# Shaping a minibinder for a colanic acid biosynthesis acetyltransferase

The target is a colanic acid biosynthesis acetyltransferase from a Verrucomicrobiota bacterium: MANALCACSGNSAVFEAKIEGTPFVHSRARIAIPWNLTLRDRACVGDRSNAYSLGEIEVGERATVAQEVYLSTASHDFSQASMPLTVAKISVGADAFIGARAFVLPGVTIGERSVIGACSVVTEDVPSDVFAAGNPCRVLRPR

The starting design is a 66-residue minibinder: DKEENLALAQLFHQLGGNGSMTVTRSDLKKIKEMMAQGKSADEIVEELDIELEEDPQHYVRLVEDN

Folding the sequences together gives this model.
């Protein structure tokens, strides 16, 4: 299987990440600074997704980051003239599913078992056990 | 060191957050110092001879000093 072969190749950034159990990381997933990324057992990081781990990212057990999702831990402080870089942790709860091409902003926690609709822009925390979607992402209903 | 990691993150980000960048542990301290001195990302890469490579995974590699 292509993903398993790439994850086991030894040259991917995944081997420098903090791995617990047996997460799956697609060969084309991007991991900016690998030691800032924690992947729990059976987490899945999909094709062409970007774990932009300038700050910390944690992907919980059995959580899925679908294809082309962008987890952005970095922004700038626009209240200062120099606009200095800021980072804030992103946490993806156990059993959560982040739909394809969603964009997650710095500091967001996505609660356990929640589903983020495809192409959503997640600007704020999402509670556990909900469907949420949109730009900006909003809770639509319980799961 | 948290400050060194943030300086490294800033360097990678200023270079476009793409390609692969290889740094040593001694580079981490120097990057922080040079950023505090106001040096640009390009100056830091040149002075420290930081290896930049096209890489579809776009990540930072940390290697031990020689």
């Amino acid at each position: 299987m292509a993903n398993a072969l790439c994850a086991c190749s030894g040259n991917s950034a995944v081997f420098e990440a903090k791995i617990e159990g047996t997460p799956f990381v697609h060969s084309r997933a991007r991991i900016a600074i690998p030691w800032n990324l924690t992947l729990r057992d059976r987490a899945c990081v999909g094709d062409r997704s970007n774990a932009y781990s300038l700050g910390e990212i944690e992907v919980g057990e059995r959580a899925t980051v679908a294809q082309e999702v962008y987890l952005s831990t970095a922004s700038h402080d626009f209240s200062q003239a120099s606009m200095p870089l800021t980072v804030a942790k992103i946490s993806v709860g156990a059993d959560a599913f982040i739909g394809a091409r969603a964009f997650v902003l710095p500091g967001v926690t996505i609660g356990e078992r929640s589903v983020i609709g495809a192409c959503s822009v997640v600007t704020e925390d999402v509670p556990s056990d909900v469907f949420a979607a949109g730009n900006p992402c909003r809770v639509l209903r319980p799961r | 060191d948290k400050e060194e990691n943030l300086a490294l993150a800033q360097l990678f980000h200023q270079l476009g957050g793409n390609g692969s960048m290889t740094v040593t542990r001694s580079d981490l301290k120097k990057i922080k110092e040079m950023m505090a001195q106001g040096k640009s990302a390009d100056e830091i890469v040149e002075e420290l001879d930081i290896e930049l490579e096209e890489d579809p995974q776009h990540y930072v590699r940390l290697v031990e000093d020689n």

The binder's first helix lies against target Trp35, Tyr52, Leu54 and Leu85. A binder loop and strand, from Gln57 to Leu62, follow the target between Ser27 and Trp35, with Val60 hydrogen-bonded backbone to backbone with target Ala32.

Every structure and binding outcome here is computed, not measured. All mutations are in the binder, and each variant is compared with the parent sequence, the best design so far.

## Tyr59 to Leu

Q: Does Tyr59 to Leu hurt or help binding?

A: It is predicted to hurt. The loop tyrosine rests against target Ala13 and Pro34. With leucine, the binder cannot be placed reliably, so the ring may be needed in this version of the loop. Tyrosine stays.

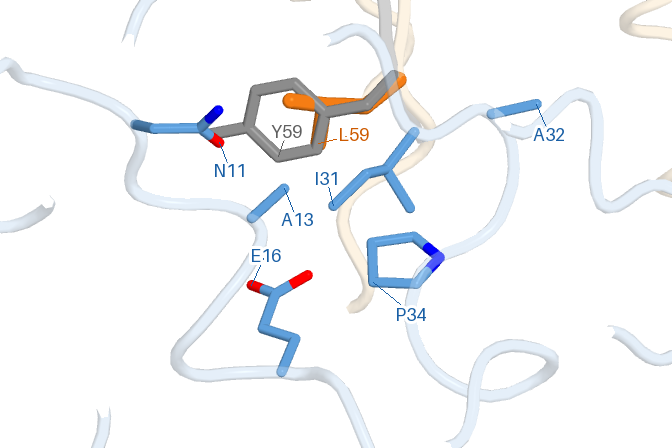
Tyr59 to Leu near target Ala13 and Pro34, with the old side chain gray, the new one orange and target residues blue. Only one of the repeated predictions is pictured each time, with dashes for its possible hydrogen bonds; the discussion ignores those that don't recur across predictions.

## Gln10 to Asn

Q: Gln10 to Asn would impair recognition of the target. True?

A: Not true; predicted recognition stays about steady. Both amides reach from the first helix to target Leu85, so the contact seems to tolerate a shorter side chain. The parent sequence keeps glutamine.

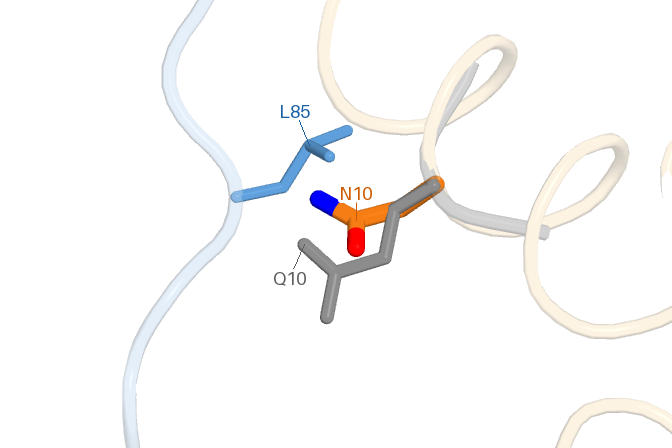
Gln10 to Asn beside target Leu85.

## Glu4 to Gln, Met21 to Phe, Gln57 to Asn and His58 to Tyr

Q: Is this set positive, negative or null for affinity?

A: Negative, the prediction says. Asn57 adds hydrogen bonds along the target's loops, and Tyr58 keeps histidine's contact with target Arg30. Positions 4 and 21 make no lasting contact. In the binder's helix, Phe12 gains target Leu54 while His13 stops packing against target Tyr52. No single cause stands out, and the set is dropped despite its extra hydrogen bonds.

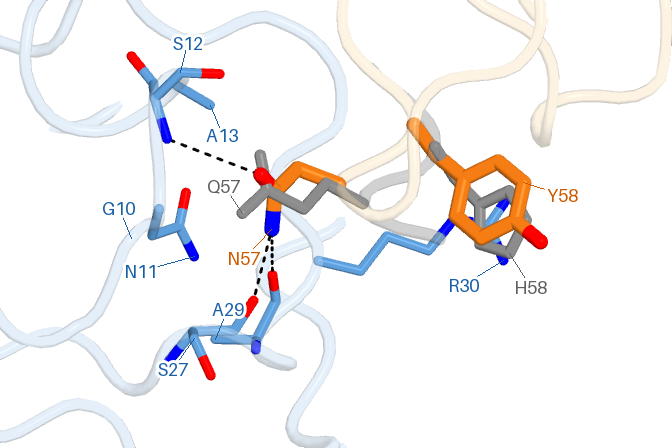
Gln57 to Asn and His58 to Tyr near target Asn11, Ser27 and Arg30.

## His58 to Trp

Q: Does His58 to Trp hurt or help binding?

A: It hurts, in the model. Histidine leans on target Arg30, whereas the tryptophan variant has no dependable pose. The double ring may be too bulky for this loop, and it is not kept.

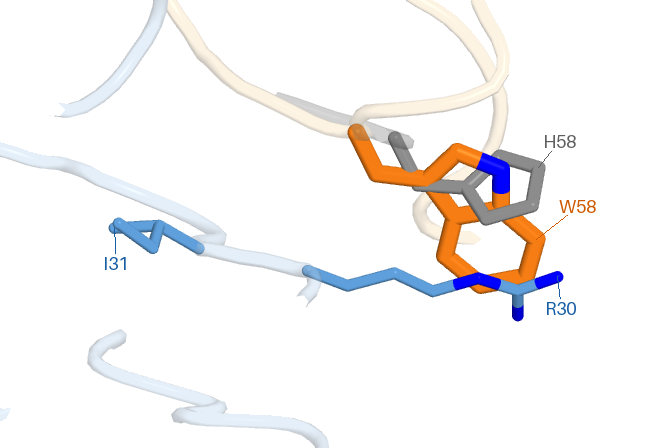
His58 to Trp beside target Arg30 and Ile31.

## Arg61 to Tyr

Q: Would Arg61 to Tyr impair recognition?

A: Yes, recognition is expected to suffer. This strand arginine only grazes target Glu16, yet replacing it leaves the pose uncertain. Losing a charge attraction could matter, but so faint a contact explains little. Arginine stays.

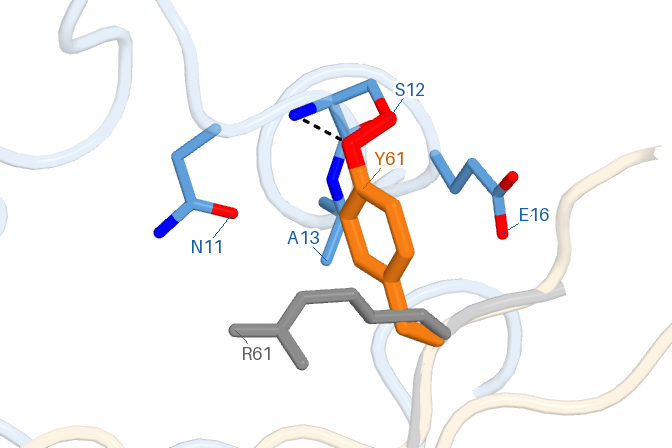
Arg61 to Tyr near target Ser12 and Glu16.

## Pro56 to Gly, His58 to Ile and Tyr59 to Leu

Q: How does this trio rate for affinity: positive, negative or null?

A: Positive, by prediction, and it becomes the parent sequence. The pose shifts. Ile58 leaves target Arg30 for target Ile31 and Pro34. Leu59 lies against target Arg30, Ile31 and Ala32, pairing its backbone with Ile31. Binder Phe12 gains target Tyr52 and Leu54, although binder Val60 loses target Trp35.

Gly56, like proline, only brushes target Arg30, but its flexibility may let the loop resettle. Leu59 fared worse alone, so its value appears to depend on its neighbors.

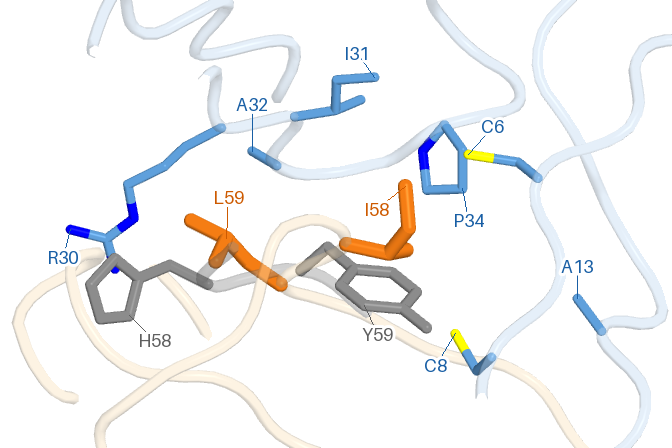
Tyr59 to Leu and His58 to Ile among target Arg30, Ile31, Ala32 and Pro34.

## Asn5 to Phe

Q: Does Asn5 to Phe hurt or help binding?

A: It is predicted to help, and is carried forward. At this first-helix position, a hydrogen bond to target Trp35 gives way to packing against it. A phenyl ring probably covers the broad, nonpolar indole better than a small amide can.

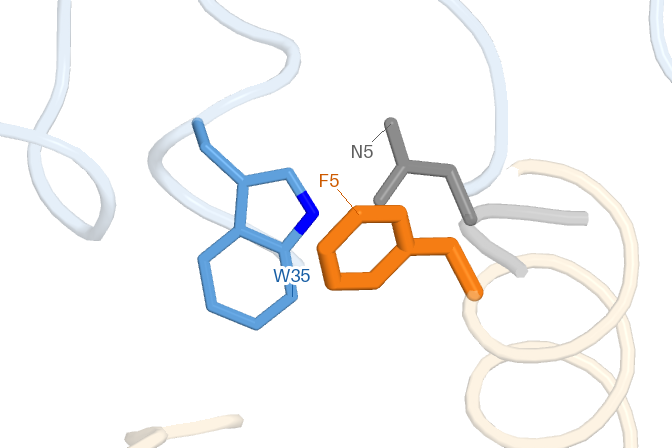
Asn5 to Phe beside target Trp35.

## Ala9 to Gly, Asn18 to Lys, Arg61 to Met and Glu64 to Trp

Q: These mutations would impair recognition. True?

A: True; predicted recognition falls sharply. Gly9 lacks the methyl that sat against target Leu54 and may loosen the helix. Lys18 loses a hydrogen bond involving target Arg30, and binder Phe12 loses target Ala32 and Leu54. Met61 scarcely reaches the target. Trp64 gains target Ala13 and Phe15, apparently too little to compensate, and the set is discarded.

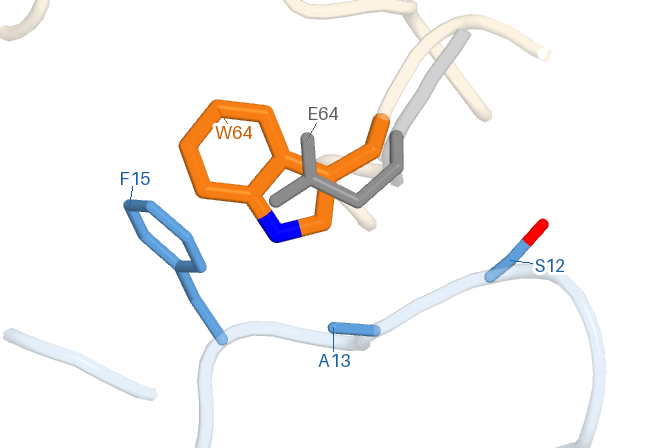
Glu64 to Trp near target Ser12, Ala13 and Phe15.

## Ala9 to Met, Gln10 to Phe, Leu59 to Met and Val60 to Leu

Q: Is this combination positive, negative or null for affinity?

A: Strongly negative in the model, with no reliable pose. The parent residues touch target Leu54, Leu85 and the stretch from Arg30 to Ile33. Longer or larger side chains may crowd both the helix and the paired backbone, though blame cannot be divided. None is kept.

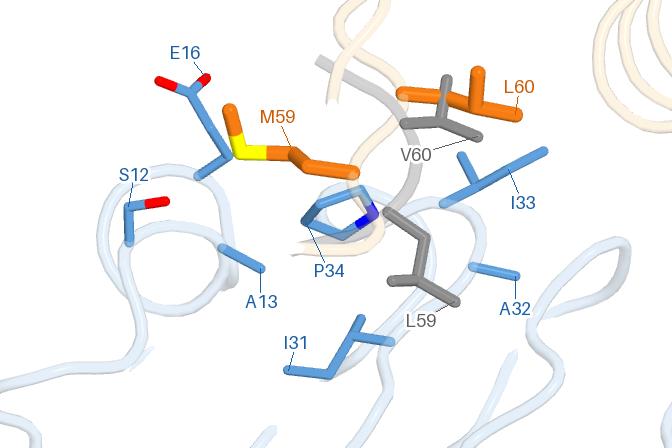
Leu59 to Met and Val60 to Leu near target Ile31, Ala32 and Ile33.

## Leu59 to Phe

Q: Does Leu59 to Phe hurt or help binding?

A: It is predicted to hurt badly. Phenylalanine keeps leucine's contacts with target Arg30, Ile31 and Ala32, but other binder residues slip: Ile58 loses target Ile31, Phe12 loses target Ala32, and Asn18's hydrogen bond to target Arg30 is replaced by one from Gly56. The ring seems to disturb the fit of the reshaped loop, so leucine stays.

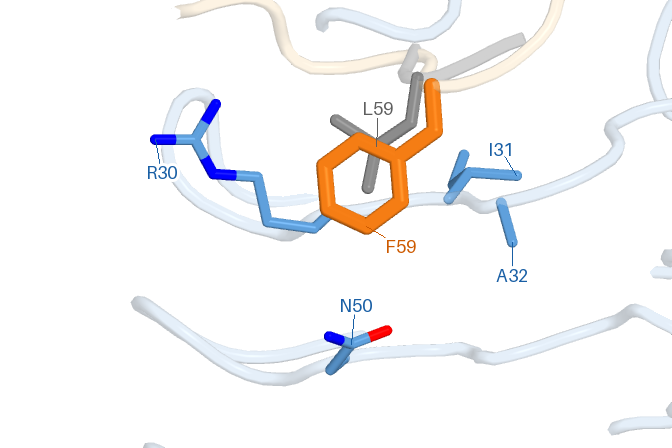
Leu59 to Phe against target Arg30, Ile31 and Ala32.

## Gly19 to Val, Met21 to Phe, Asp49 to Gly and Gln57 to Val

Q: Would these four mutations impair recognition?

A: No; predicted recognition improves, giving a new parent sequence. Val57 gives up glutamine's hydrogen bonds to the target backbone at His26, Ser27 and Ala29. It keeps the backbone pairing with target Ile31 and packs against that residue, along with target Ala4 and Ser27. Binder Glu54 gains a hydrogen bond with target Arg30, and Ile58 trades target Ile31 for Cys8.

Valine favors an extended backbone, which may suit the pairing. The other three new residues make no persistent target contact, but could act through the fold, so the credit belongs to the set.

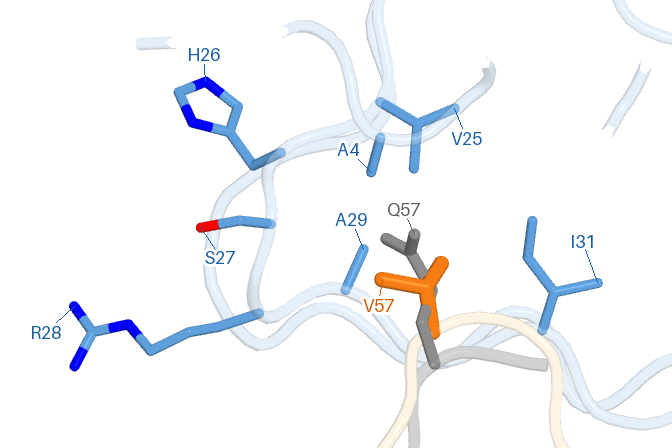
Gln57 to Val near target Ala4, Ser27 and Ile31.

## Ala9 to Leu, Phe12 to Leu, Arg25 to Val and Val60 to Ile

Q: Does this set rate as positive, negative or null for affinity?

A: Heavily negative, as computed, and the binder's placement becomes uncertain. The set removes the Phe12 ring spanning target Ala32, Tyr52 and Leu54, and shortens second-helix Arg25, which reaches target Phe15. It also enlarges two small interface residues. Any of these could contribute, and all are dropped.

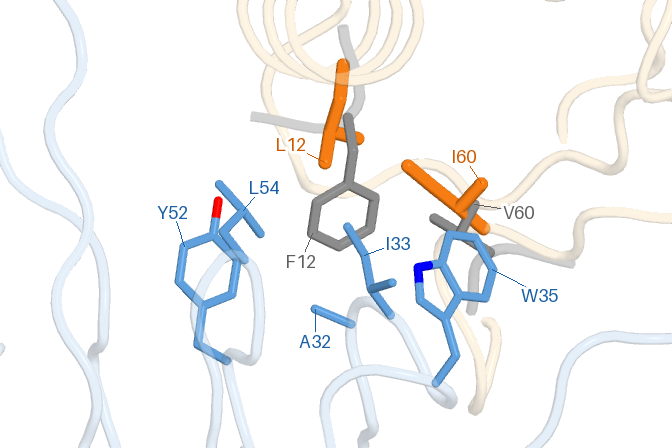
Val60 to Ile and Phe12 to Leu near target Ala32, Ile33, Tyr52 and Leu54.

## Gln37 to Glu

Q: Does Gln37 to Glu hurt or help binding?

A: Neither, by prediction. This second-helix position stays clear of the target with either residue, which probably makes the added charge unimportant. Binder Ile58 regains target Ile31 to no clear benefit, and glutamine stays.

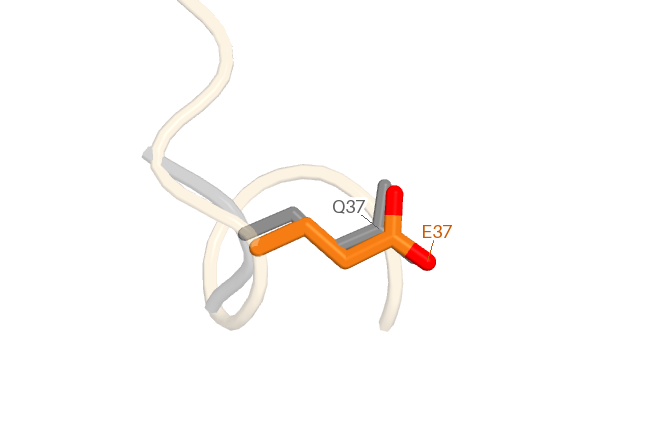
Gln37 to Glu, with no target residue close enough to be drawn.

## Phe5 to Asn, Val19 to Glu, Val57 to Asn and Leu59 to Tyr

Q: This combination would impair recognition. True?

A: True, and the predicted loss is large. Asn5 hardly touches target Trp35. Asn57 and Tyr59 keep their backbone pairing with target Ile31 but stop packing against it, and Asn57 also loses target Ala4 and Ser27. Glu19 makes no lasting contact. Backbone pairing seems insufficient without the nonpolar packing around it, and the parent sequence stands.

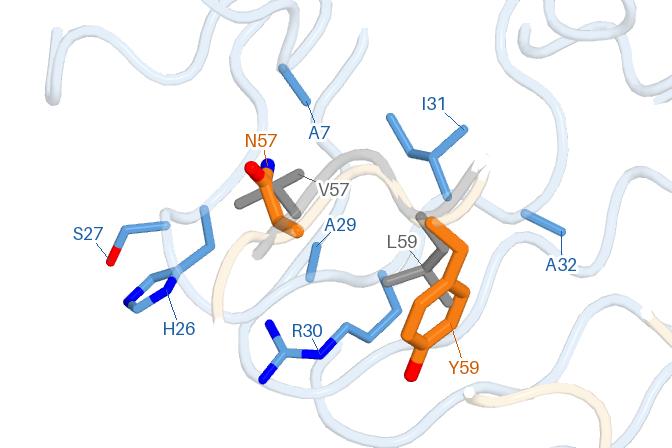
Val57 to Asn and Leu59 to Tyr near target Ser27, Arg30, Ile31 and Ala32.

## Val57 to Gln, Val60 to Tyr, Arg61 to Leu and Leu62 to Phe

Q: Are these mutations positive, negative or null for affinity?

A: Very negative in the prediction, which finds no trustworthy pose. In the parent sequence, Val60 fits against target Ala32 and Ile33, and Leu62 against target Phe15 and Trp35. Rings at both positions may push the strand away, though the other two changes could contribute. The variant is set aside.

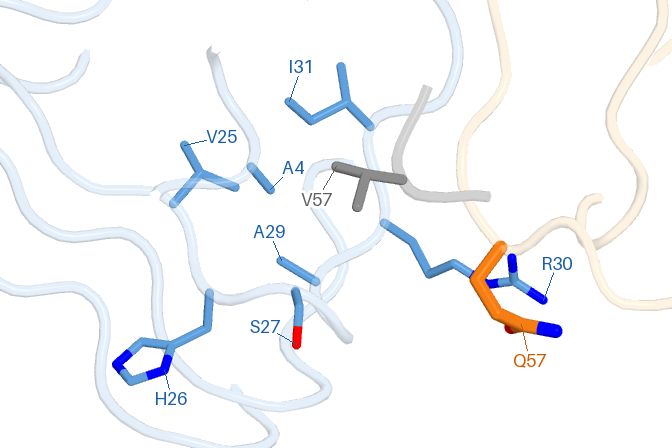
Val57 to Gln, with the variant laid onto the earlier design's pose near target Ala4, Ser27 and Ile31.

## Val57 to Phe

Q: Does Val57 to Phe hurt or help binding?

A: It is expected to hurt. The ring keeps target Ala4 and Ile31 and swaps target Ser27 for Val25 and Ala29. However, binder Leu59 stops packing against target Ile31, and binder Glu54 loses its hydrogen bond with target Arg30. The extra bulk may displace the loop, so valine stays.

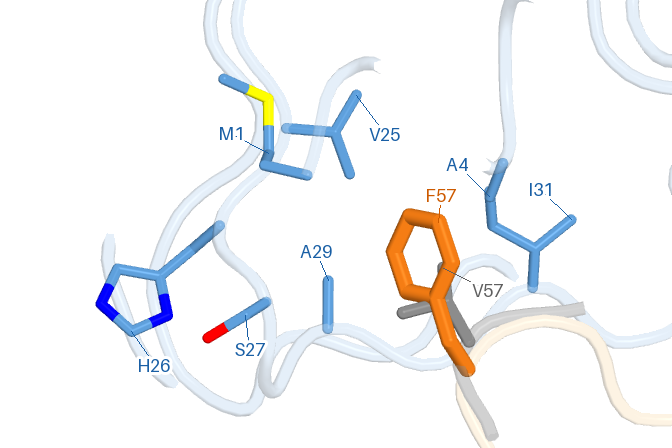
Val57 to Phe near target Ala4, Val25, Ala29 and Ile31.

## Leu59 to Phe, Val60 to Phe and Leu62 to Ile

Q: Would this trio impair recognition?

A: Yes, severely, in the model, and no pose can be trusted. Two adjacent rings replace compact residues that pair with target Ile31 and Ala32, while Ile62 reshapes the residue that met target Phe15 and Trp35. Phe59 was already unfavorable alone, so the others' share is unknown. The trio is dropped.

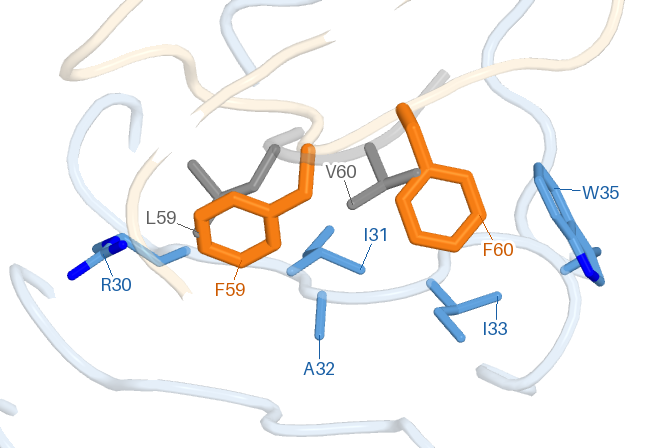
Leu59 to Phe and Val60 to Phe near target Arg30, Ile31, Ala32 and Ile33.

## What this target wants from a binder

The best design comes from the variant with Gly19 to Val, Met21 to Phe, Asp49 to Gly and Gln57 to Val. It inherits Asn5 to Phe, Pro56 to Gly, His58 to Ile and Tyr59 to Leu. Its modelled interface is confident, and it is predicted to bind far better than the start.

Its sequence is: DKEEFLALAQLFHQLGGNVSFTVTRSDLKKIKEMMAQGKSADEIVEELGIELEEDGVILVRLVEDN

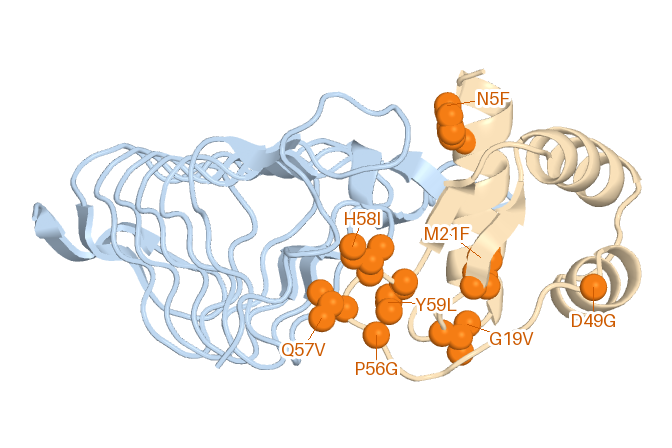
The final complex, with the target pale blue, the binder pale orange and side chains that differ from the start as orange spheres.

The predictions favor a binder that pairs its backbone with target Ile31 and Ala32 and surrounds that pairing with medium-sized aliphatic side chains. Binder Val57, Ile58, Leu59 and Val60 fill that role, following a flexible Gly56. Binder Leu62 continues onto target Phe15 and Trp35, and Arg25 also meets that phenylalanine.

On the first helix, they favor an aromatic residue at position 5, joining Leu8 against target Trp35. The best design also retains a small Ala9 against target Leu54, Phe12 across target Ala32, Tyr52 and Leu54, and His13 hydrogen-bonded to Tyr52. These were never changed alone, so their individual worth is less certain.

The predictions disfavor tryptophan at binder position 58 in the original loop, and phenylalanine at 57 or 59 in the reshaped one. Every variant that enlarges Val60 also loses its pose, though always alongside other mutations. Above all, avoid chasing extra hydrogen bonds or bulk at the expense of the neighbors' fit.